User: The site on this Asp23/Gls24 family envelope stress response protein from Microbacterium sp. combines a strand edge, whose backbone offers hydrogen bonds, with a helix bearing small nonpolar side chains and an arginine. How can a nanobody satisfy backbone, greasy surface and charge together?

Target: MSDLEPLARRVDDALRAVDGVVDVYAARPLAARVLRTTLDADAPLSAVTENTDGLTVEVSIGVTDASPSVDTARRAAIAVGEALGGTPASLTVRVSRVVRDAGAVGAGGVA

Starting nanobody: QVQLQESGGGLVQAGGSLRLSCAASGYTSSIYDRGWYRQAPGKEREFVAAIEGPYFIIYADSVKGRFTISRDNAKNTVYLQMNSLKPEDTAVYYCAARDESSPQYKYWGQGTQVTVSS

This is the structural model for those sequences.
């Protein structure tokens, strides 16, 4: 019985390092996660399952509008592939939020 | 030169389903990636879904698991199965393609109208 939670945590960490990704969200229905993970703040957000043909990975990310979301999703896919160590995987990326890049807007508030 | 032809659009009541097709023809030996975009009246064209390479699928948040993209390589055709349609899905739907040498979707169909009545 393999435990894929450490791998899913590596995927979460890899996603957080991607340029243009501002947040990572739970990939699976919240109700199922709440029942099992309410007391575990360390539970992974990305879903990794193992099938006979390889891994299935689902991720949900928030991205900035500084780049087209597809470009950010492609960078995320590269980072996920690296976190999986080259293990073959099917990957679904949901762009669940697009936020305005606040860099120029925030400059006036700094003294 | 690659040509993309969308089909399968039409008028449907809310809650209904449609399947869009995108057939590719012409110089297609290098076309691997297809995506769907849509444009509602008065709005910017927005990304819907893409299938890239053999194993990479991307969905926009607005489709929320109601749409499924798939490919039939033998027919050079990509499909968009649209279920649980809502009036806000009303738009012209465009198929787009890219080859491996370009990061941008550069080949576009003429679009197919989808109208969802309440």
């Amino acid at each position: 019985m393999s435990d894929l939670e450490p791998l899913a945590r590596r995927v979460d960490d890899a996603l957080r390092a991607v340029d243009g990704v501002v947040d990572v969200y739970a990939a699976r229905p919240l109700a199922a996660r709440v029942l099992r993970t309410t007391l575990d703040a360390d539970a992974p957000l990305s879903a990794v399952t193992e099938n006979t043909d390889g891994l299935t990975v689902e991720v949900s990310i928030g991205v900035t509008d500084a780049s087209p979301s597809v470009d950010t999703a492609r960078r995320a896919a590269i980072a996920v592939g690296e976190a999986l160590g080259g293990t073959p995987a099917s990957l679904t990326v949901r762009v669940s939020r697009v936020v305005r890049d606040a860099g120029a807007v925030g400059a006036g508030g700094v003294a | 030169q690659v040509q993309l032809q969308e089909s399968g659009g039409g008028l449907v009541q809310a809650g209904g389903s449609l399947r869009l097709s995108c057939a590719a023809s012409g110089y297609t030996s290098s076309i691997y990636d297809r995506g769907w975009y849509r444009q509602a009246p008065g709005k910017e064209r927005e990304f819907v879904a893409a299938i890239e390479g053999p194993y990479f699928i991307i969905y926009a948040d607005s489709v929320k698991g109601r749409f499924t993209i798939s490919r039939d390589n033998a027919k050079n055709t990509v499909y968009l199965q649209m279920n649980s349609l809502k009036p806000e899905d009303t738009a012209v739907y465009y198929c787009a393609a890219r080859d491996e040498s370009s990061p941008q979707y550069k080949y576009w169909g003429q679009g197919t109208q989808v109208t969802v009545s309440s």

Model: The structures and outcomes here are all computed predictions, untested by experiment. Numbering is sequential along each chain, rather than by an antibody scheme.

The binder's CDR2 residues Tyr55, Ile57 and Tyr59, with framework Asp61, pair backbone to backbone with target Leu91, Val93 and Val95. Binder Phe47, Phe56 and Ile58 lie against the helix. Target Arg74 meets binder Glu52 in a salt bridge and also touches Arg98 and Pro103 of CDR3.

User: True or false: p.Tyr55Gln + p.Ile58Ala would outperform the starting design in predicted binding.

Model: False, it is predicted to fall far short. Binder Tyr55 pairs with the backbone of target Leu91, and binder Ile58 rests on target Ala73, but the variant cannot be placed reliably. Alanine may leave a hollow against the helix, though the two edits share the result.

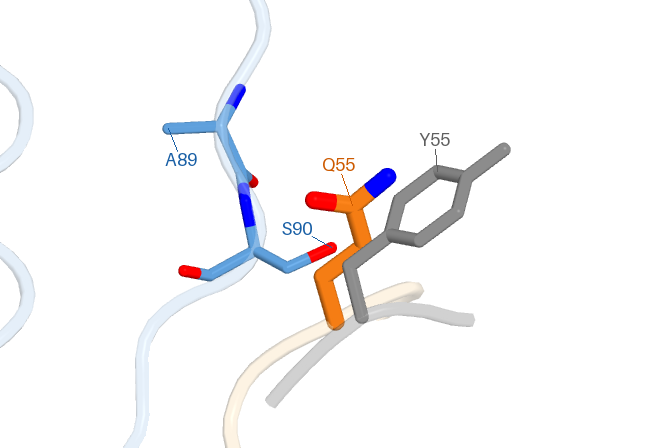
Binder edit p.Tyr55Gln near target Ala89 and Ser90, with the old side chain gray, the new one orange and target residues blue. Dashes in these pictures mark polar contacts in a single prediction; the description keeps to bonds found in a majority of the models.

User: If p.Arg98Asp were the only difference from the start, would modelled binding remain the same?

Model: No, it is predicted to drop sharply. Binder Arg98 lies against target Arg74 despite their like charges. An acid looks like a natural partner, yet aspartate yields no dependable complex. Arginines can stack their flat guanidinium groups, so the packing may outweigh the repulsion.

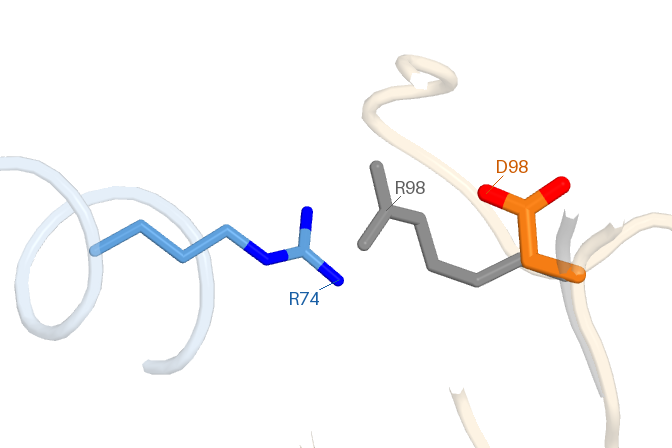
Binder edit p.Arg98Asp, overlaid on the earlier pose beside target Arg74.

User: What does p.Arg98Ser do to binding in the model?

Model: It greatly weakens predicted binding, leaving the docking uncertain. Serine removes the like charge beside target Arg74 but is probably too short to replace the contact.

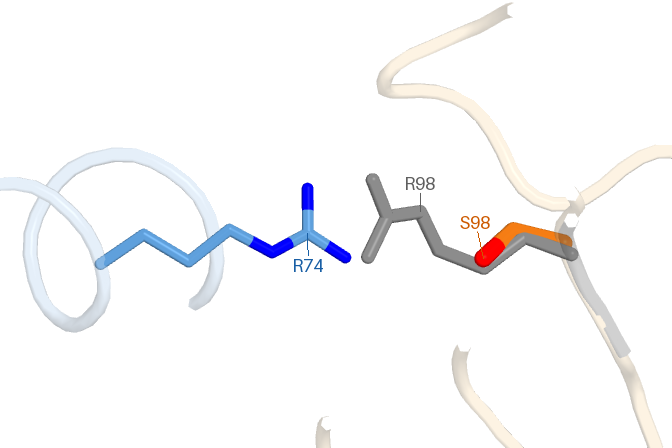
Binder edit p.Arg98Ser, overlaid on the earlier pose beside target Arg74.

User: True or false: p.Pro103Arg is expected to bind better than the start.

Model: False, it is expected to bind far worse. The backbone of binder Pro103 accepts a hydrogen bond from target Arg74, while the variant has no clear placement. Arginine adds positive charge near that residue and may loosen a loop that proline restrains.

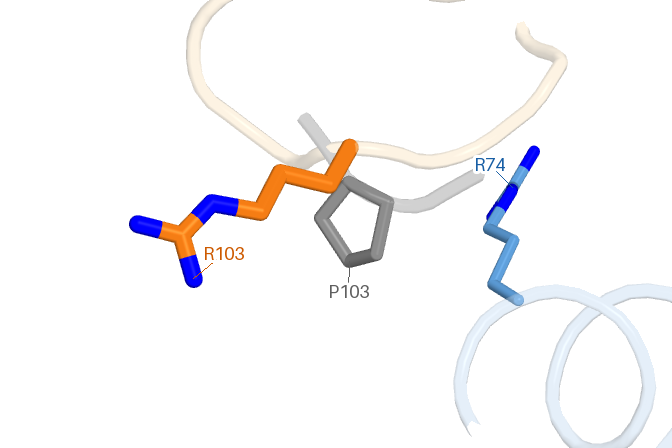
Binder edit p.Pro103Arg, superimposed on the earlier pose with target Arg74.

User: With p.Pro103Trp alone, would predicted binding stay the same?

Model: No, it is predicted to fall steeply. Tryptophan is uncharged, yet it too gives no trustworthy complex. Its bulk, or the loss of proline's ring, may disturb the backbone that meets target Arg74.

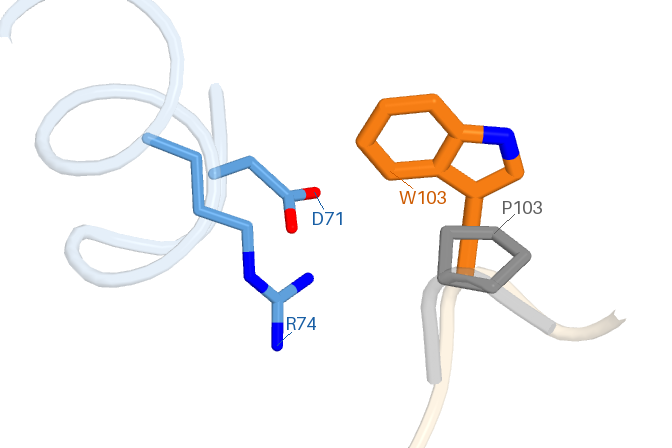
Binder edit p.Pro103Trp, superimposed on the earlier pose with target Asp71 and Arg74.

User: What does p.Ile57Val + p.Ile58Phe + p.Arg98Gln do?

Model: It makes computed binding much weaker. Binder Ile57 pairs with target Leu91 and Val93, while binder Ile58 and Arg98 touch target Ala73 and Arg74, respectively. With strand and helix partners changed together, no reliable arrangement emerges, and no single edit can be blamed.

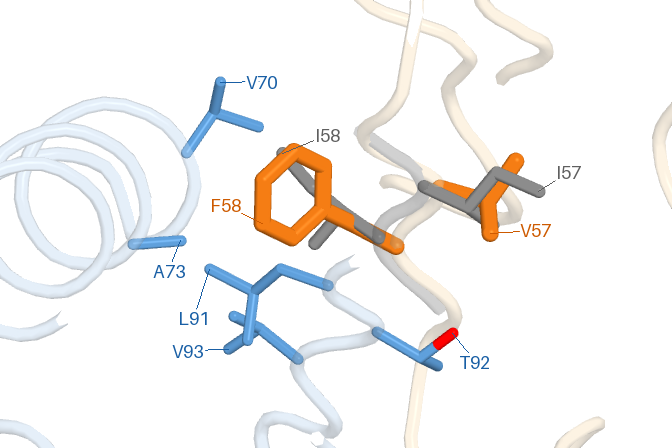
Binder edits p.Ile57Val + p.Ile58Phe, overlaid on the earlier pose near target Val70, Ala73, Leu91, Thr92 and Val93.

User: True or false: p.Ile58Ser would beat the start in modelled binding.

Model: False, modelled binding is far poorer and the pose is unresolved. Binder Ile58 covers target Ala73, a nonpolar patch that small, polar serine probably covers badly. This isolated edit suggests that the position needs hydrophobic bulk.

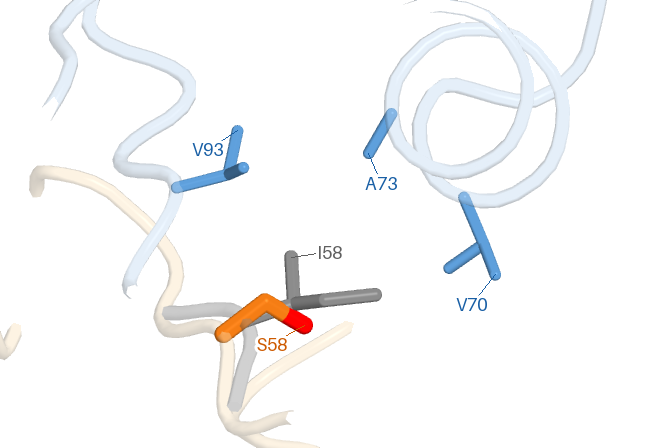
Binder edit p.Ile58Ser, overlaid on the earlier pose near target Val70, Ala73 and Val93.

User: If p.Tyr55Asn + p.Phe56Thr + p.Ile57Leu were the only changes, would predicted binding hold steady?

Model: No, it is predicted to increase, making this the best design so far. Binder Asn55 keeps the backbone pairing with target Leu91 and adds a hydrogen bond to the backbone of target Ala89. Binder Leu57 preserves its strand pairing too.

Binder Phe56 contacts target Ala73, Arg74, Ala77, Leu91 and Val93, whereas its threonine replacement only grazes Ala77 and Leu91. Threonine favors strand conformations, which might offset the lost packing, but the gain belongs to the group. All three edits carry forward.

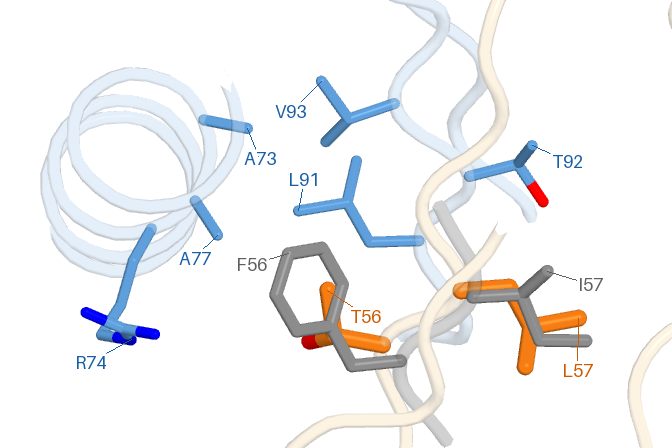
Binder edits p.Phe56Thr + p.Ile57Leu among target Ala73, Arg74, Ala77, Leu91, Thr92 and Val93.

User: What does p.Arg98Asp do on this new background?

Model: It again weakens predicted binding severely. In place of binder Arg98 resting on target Arg74, there is no settled complex. The revised CDR2 apparently cannot compensate.

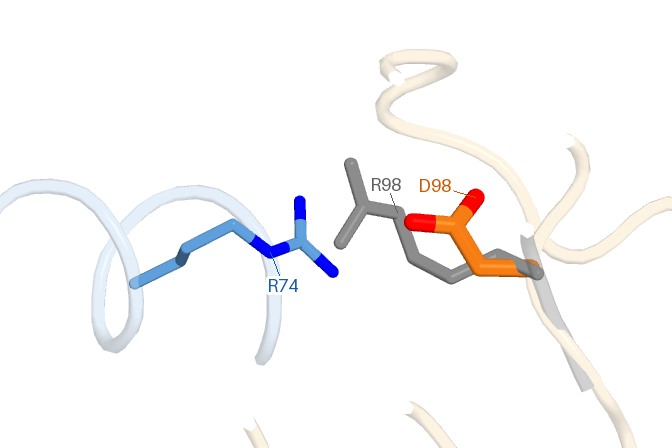
Binder edit p.Arg98Asp, laid onto the earlier design's pose beside target Arg74.

User: True or false: p.Tyr32Asp + p.Asp33Ser + p.Glu52Ile would improve on the best design so far in predicted binding.

Model: False, it is predicted to do much worse, with no dependable docking. Binder Tyr32 and Asp33, in CDR1, have no consistent target contact, but binder Glu52 forms the salt bridge with target Arg74. Isoleucine cannot do that, which is a plausible cause, though not an isolated one.

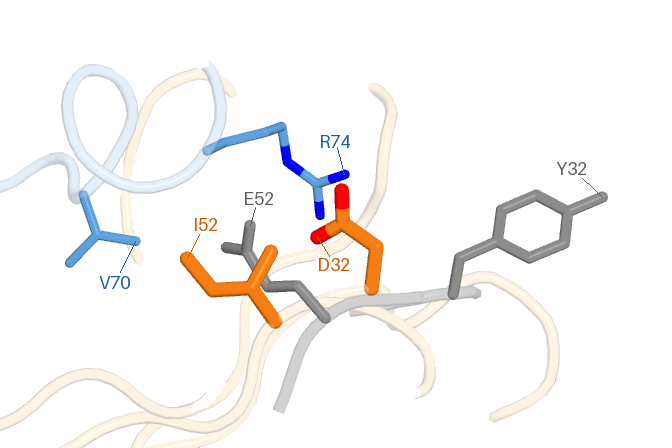
Binder edits p.Tyr32Asp + p.Glu52Ile with target Val70 and Arg74.

User: If p.Asp33Ser were the only difference, would computed binding remain the same?

Model: Yes, computed binding stays about the same. Neither side chain steadily touches the target. Binder Thr56 settles against target Leu91, without a clear benefit, and the edit is not kept.

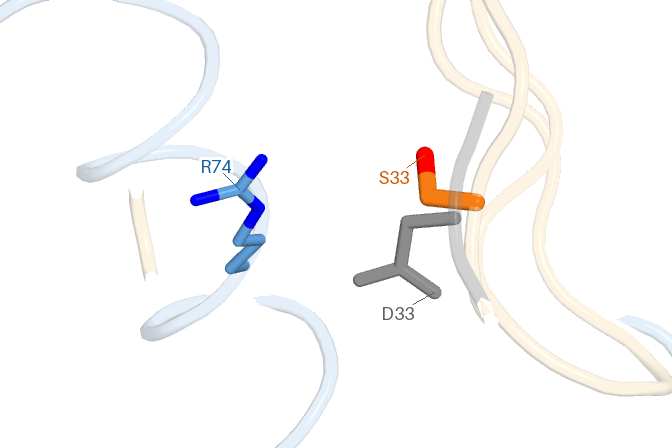
Binder edit p.Asp33Ser with target Arg74.

User: What does p.Pro103Glu do?

Model: It weakens predicted binding. The backbone hydrogen bond from binder Pro103 to target Arg74 disappears, and glutamate only brushes target Asp71 and Arg74. With positive, aromatic and negative replacements all faring worse, proline's shape seems to matter more than charge.

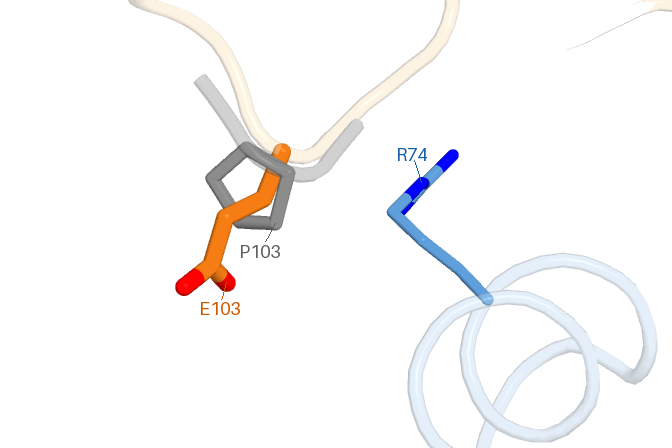
Binder edit p.Pro103Glu beside target Arg74.

User: True or false: p.Glu52Asp is expected to outperform the best design so far.

Model: False, expected binding is far weaker. Binder Asp52 retains the salt bridge and also presses against target Arg74, while binder Asp33 gains its own bridge to that arginine. These contacts do not explain the loss. Perhaps the shorter acid forces a less favorable geometry.

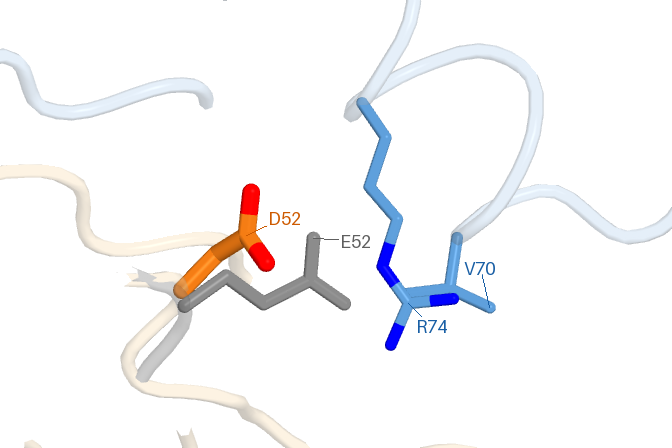
Binder edit p.Glu52Asp near target Val70 and Arg74.

User: Would p.Glu100Leu alone leave modelled binding unchanged?

Model: No, modelled binding increases, and the edit joins the best design so far. This CDR3 position has no lasting target contact before or after, so the contacts offer no explanation. An indirect effect on loop shape or overall charge is possible.

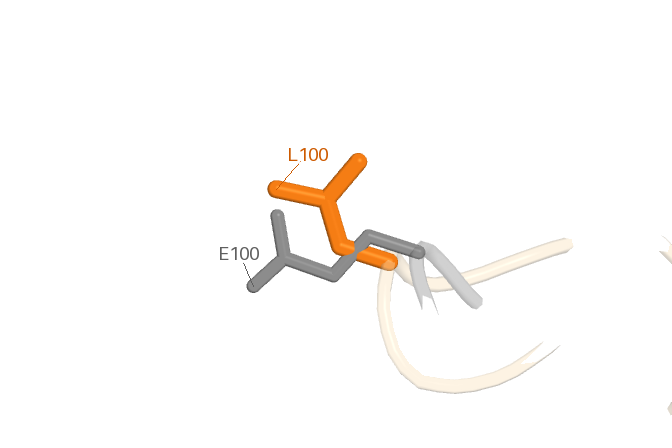
Binder edit p.Glu100Leu, with no target residue close enough to be drawn.

User: What does p.Tyr32Asp + p.Ile58Leu do?

Model: It strengthens predicted binding, and both edits carry forward. Binder Leu58 keeps the contact with target Ala73 and also reaches target Arg74 and Val93, spanning helix and strand. Binder Asp32, like the tyrosine, makes no steady contact. Elsewhere, binder Asp61 gains packing against target Val95, and binder Asn55 loses its hydrogen bond to target Ala89. Leucine's different branching may fit this nonpolar surface better, although its contribution is not isolated.

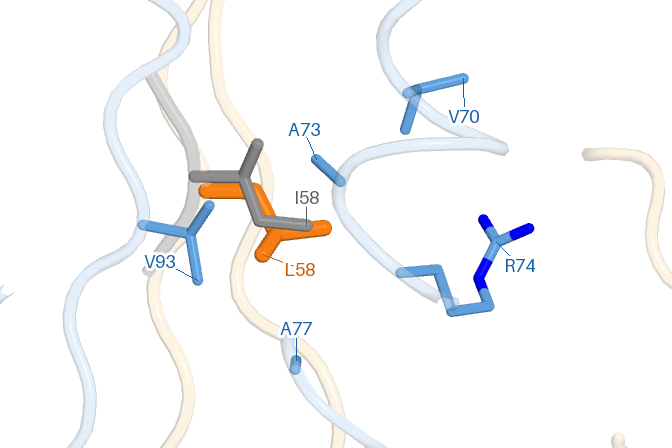
Binder edit p.Ile58Leu among target Val70, Ala73, Arg74, Ala77 and Val93.

User: True or false: p.Thr56Ile + p.Pro103Arg + p.Tyr105Arg would raise predicted binding further.

Model: False, it is predicted to lower it greatly, and the binder's placement becomes uncertain. Beforehand, binder Thr56 rests on target Leu91, binder Pro103 bonds to target Arg74, and binder Tyr105 skims target Val70 and Arg74. Two added arginines may crowd positive charge there, and p.Pro103Arg is already unfavorable alone in the starting design.

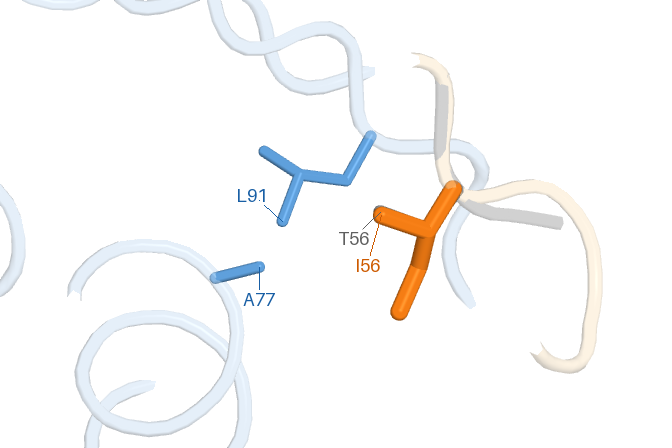
Binder edit p.Thr56Ile near target Ala77 and Leu91.

User: If p.Arg98Gln + p.Pro103Tyr were the only changes, would computed binding be preserved?

Model: No, computed binding falls a long way, with no reliable pose. Both original binder residues touch target Arg74, one by packing and one through its backbone. The pair of edits probably disrupts how CDR3 holds that arginine.

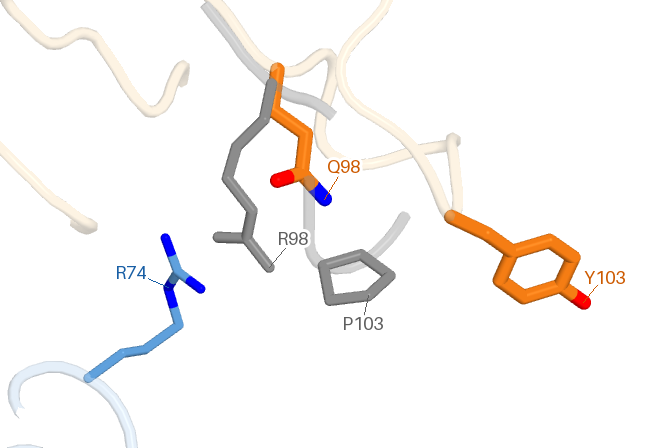
Binder edits p.Arg98Gln + p.Pro103Tyr, overlaid on the earlier pose beside target Arg74.

User: What does p.Asn55Leu + p.Leu57Val + p.Arg98Ile do?

Model: It weakens predicted binding drastically and leaves the complex ill defined. In the best design so far, binder Asn55 and Leu57 pair with the target strand, and Leu57 also leans on target Thr92. Losing binder Arg98 beside target Arg74 could account for the result, as its other replacements suggest, but the CDR2 edits may contribute.

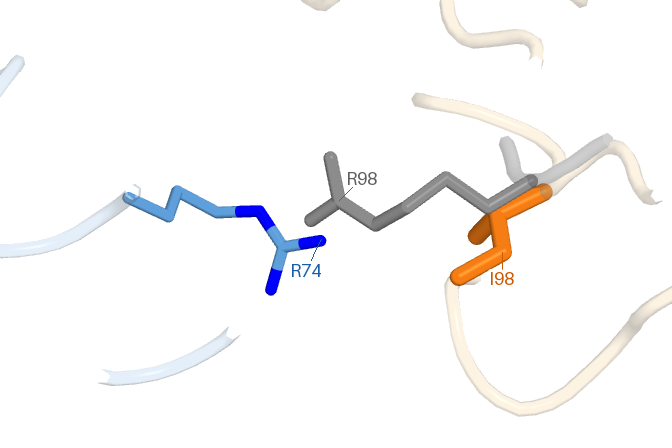
Binder edit p.Arg98Ile, overlaid on the earlier pose beside target Arg74.

User: Which design comes out best overall?

Model: The one carrying p.Tyr32Asp + p.Tyr55Asn + p.Phe56Thr + p.Ile57Leu + p.Ile58Leu + p.Glu100Leu. It is predicted to bind far better than the start, with a confidently modelled interface.

Final nanobody: QVQLQESGGGLVQAGGSLRLSCAASGYTSSIDDRGWYRQAPGKEREFVAAIEGPNTLLYADSVKGRFTISRDNAKNTVYLQMNSLKPEDTAVYYCAARDLSSPQYKYWGQGTQVTVSS

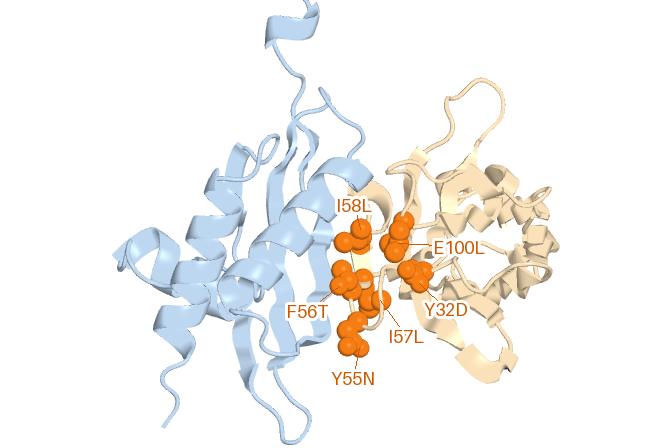
The whole final complex, with the target pale blue, the binder pale orange and side chains that differ from the start as orange spheres.

User: What does this target want from a binder?

Model: The predictions favor a binder strand whose positions 55, 57, 59 and 61 pair with the backbone of target Leu91, Val93 and Val95. Binder Asn55, Thr56 and Leu57 suit it as a set, so position 56 need not be aromatic. Beside the helix, they favor an aliphatic side chain at binder position 58, with leucine in the best design. Binder Phe47 covers target Val70, and binder Tyr59 covers target Thr92 and Arg94, though neither is varied. Away from the contacts, binder Leu100 is favored over glutamate.

Around target Arg74, the predictions favor keeping binder Glu52 for its charge and reach, Arg98 for its packing and Pro103 for its backbone geometry, each reason being an inference. They argue against a small polar residue at binder position 58, shortening the acid at 52, replacing the proline at 103, or removing Arg98 merely because it sits beside another positive charge.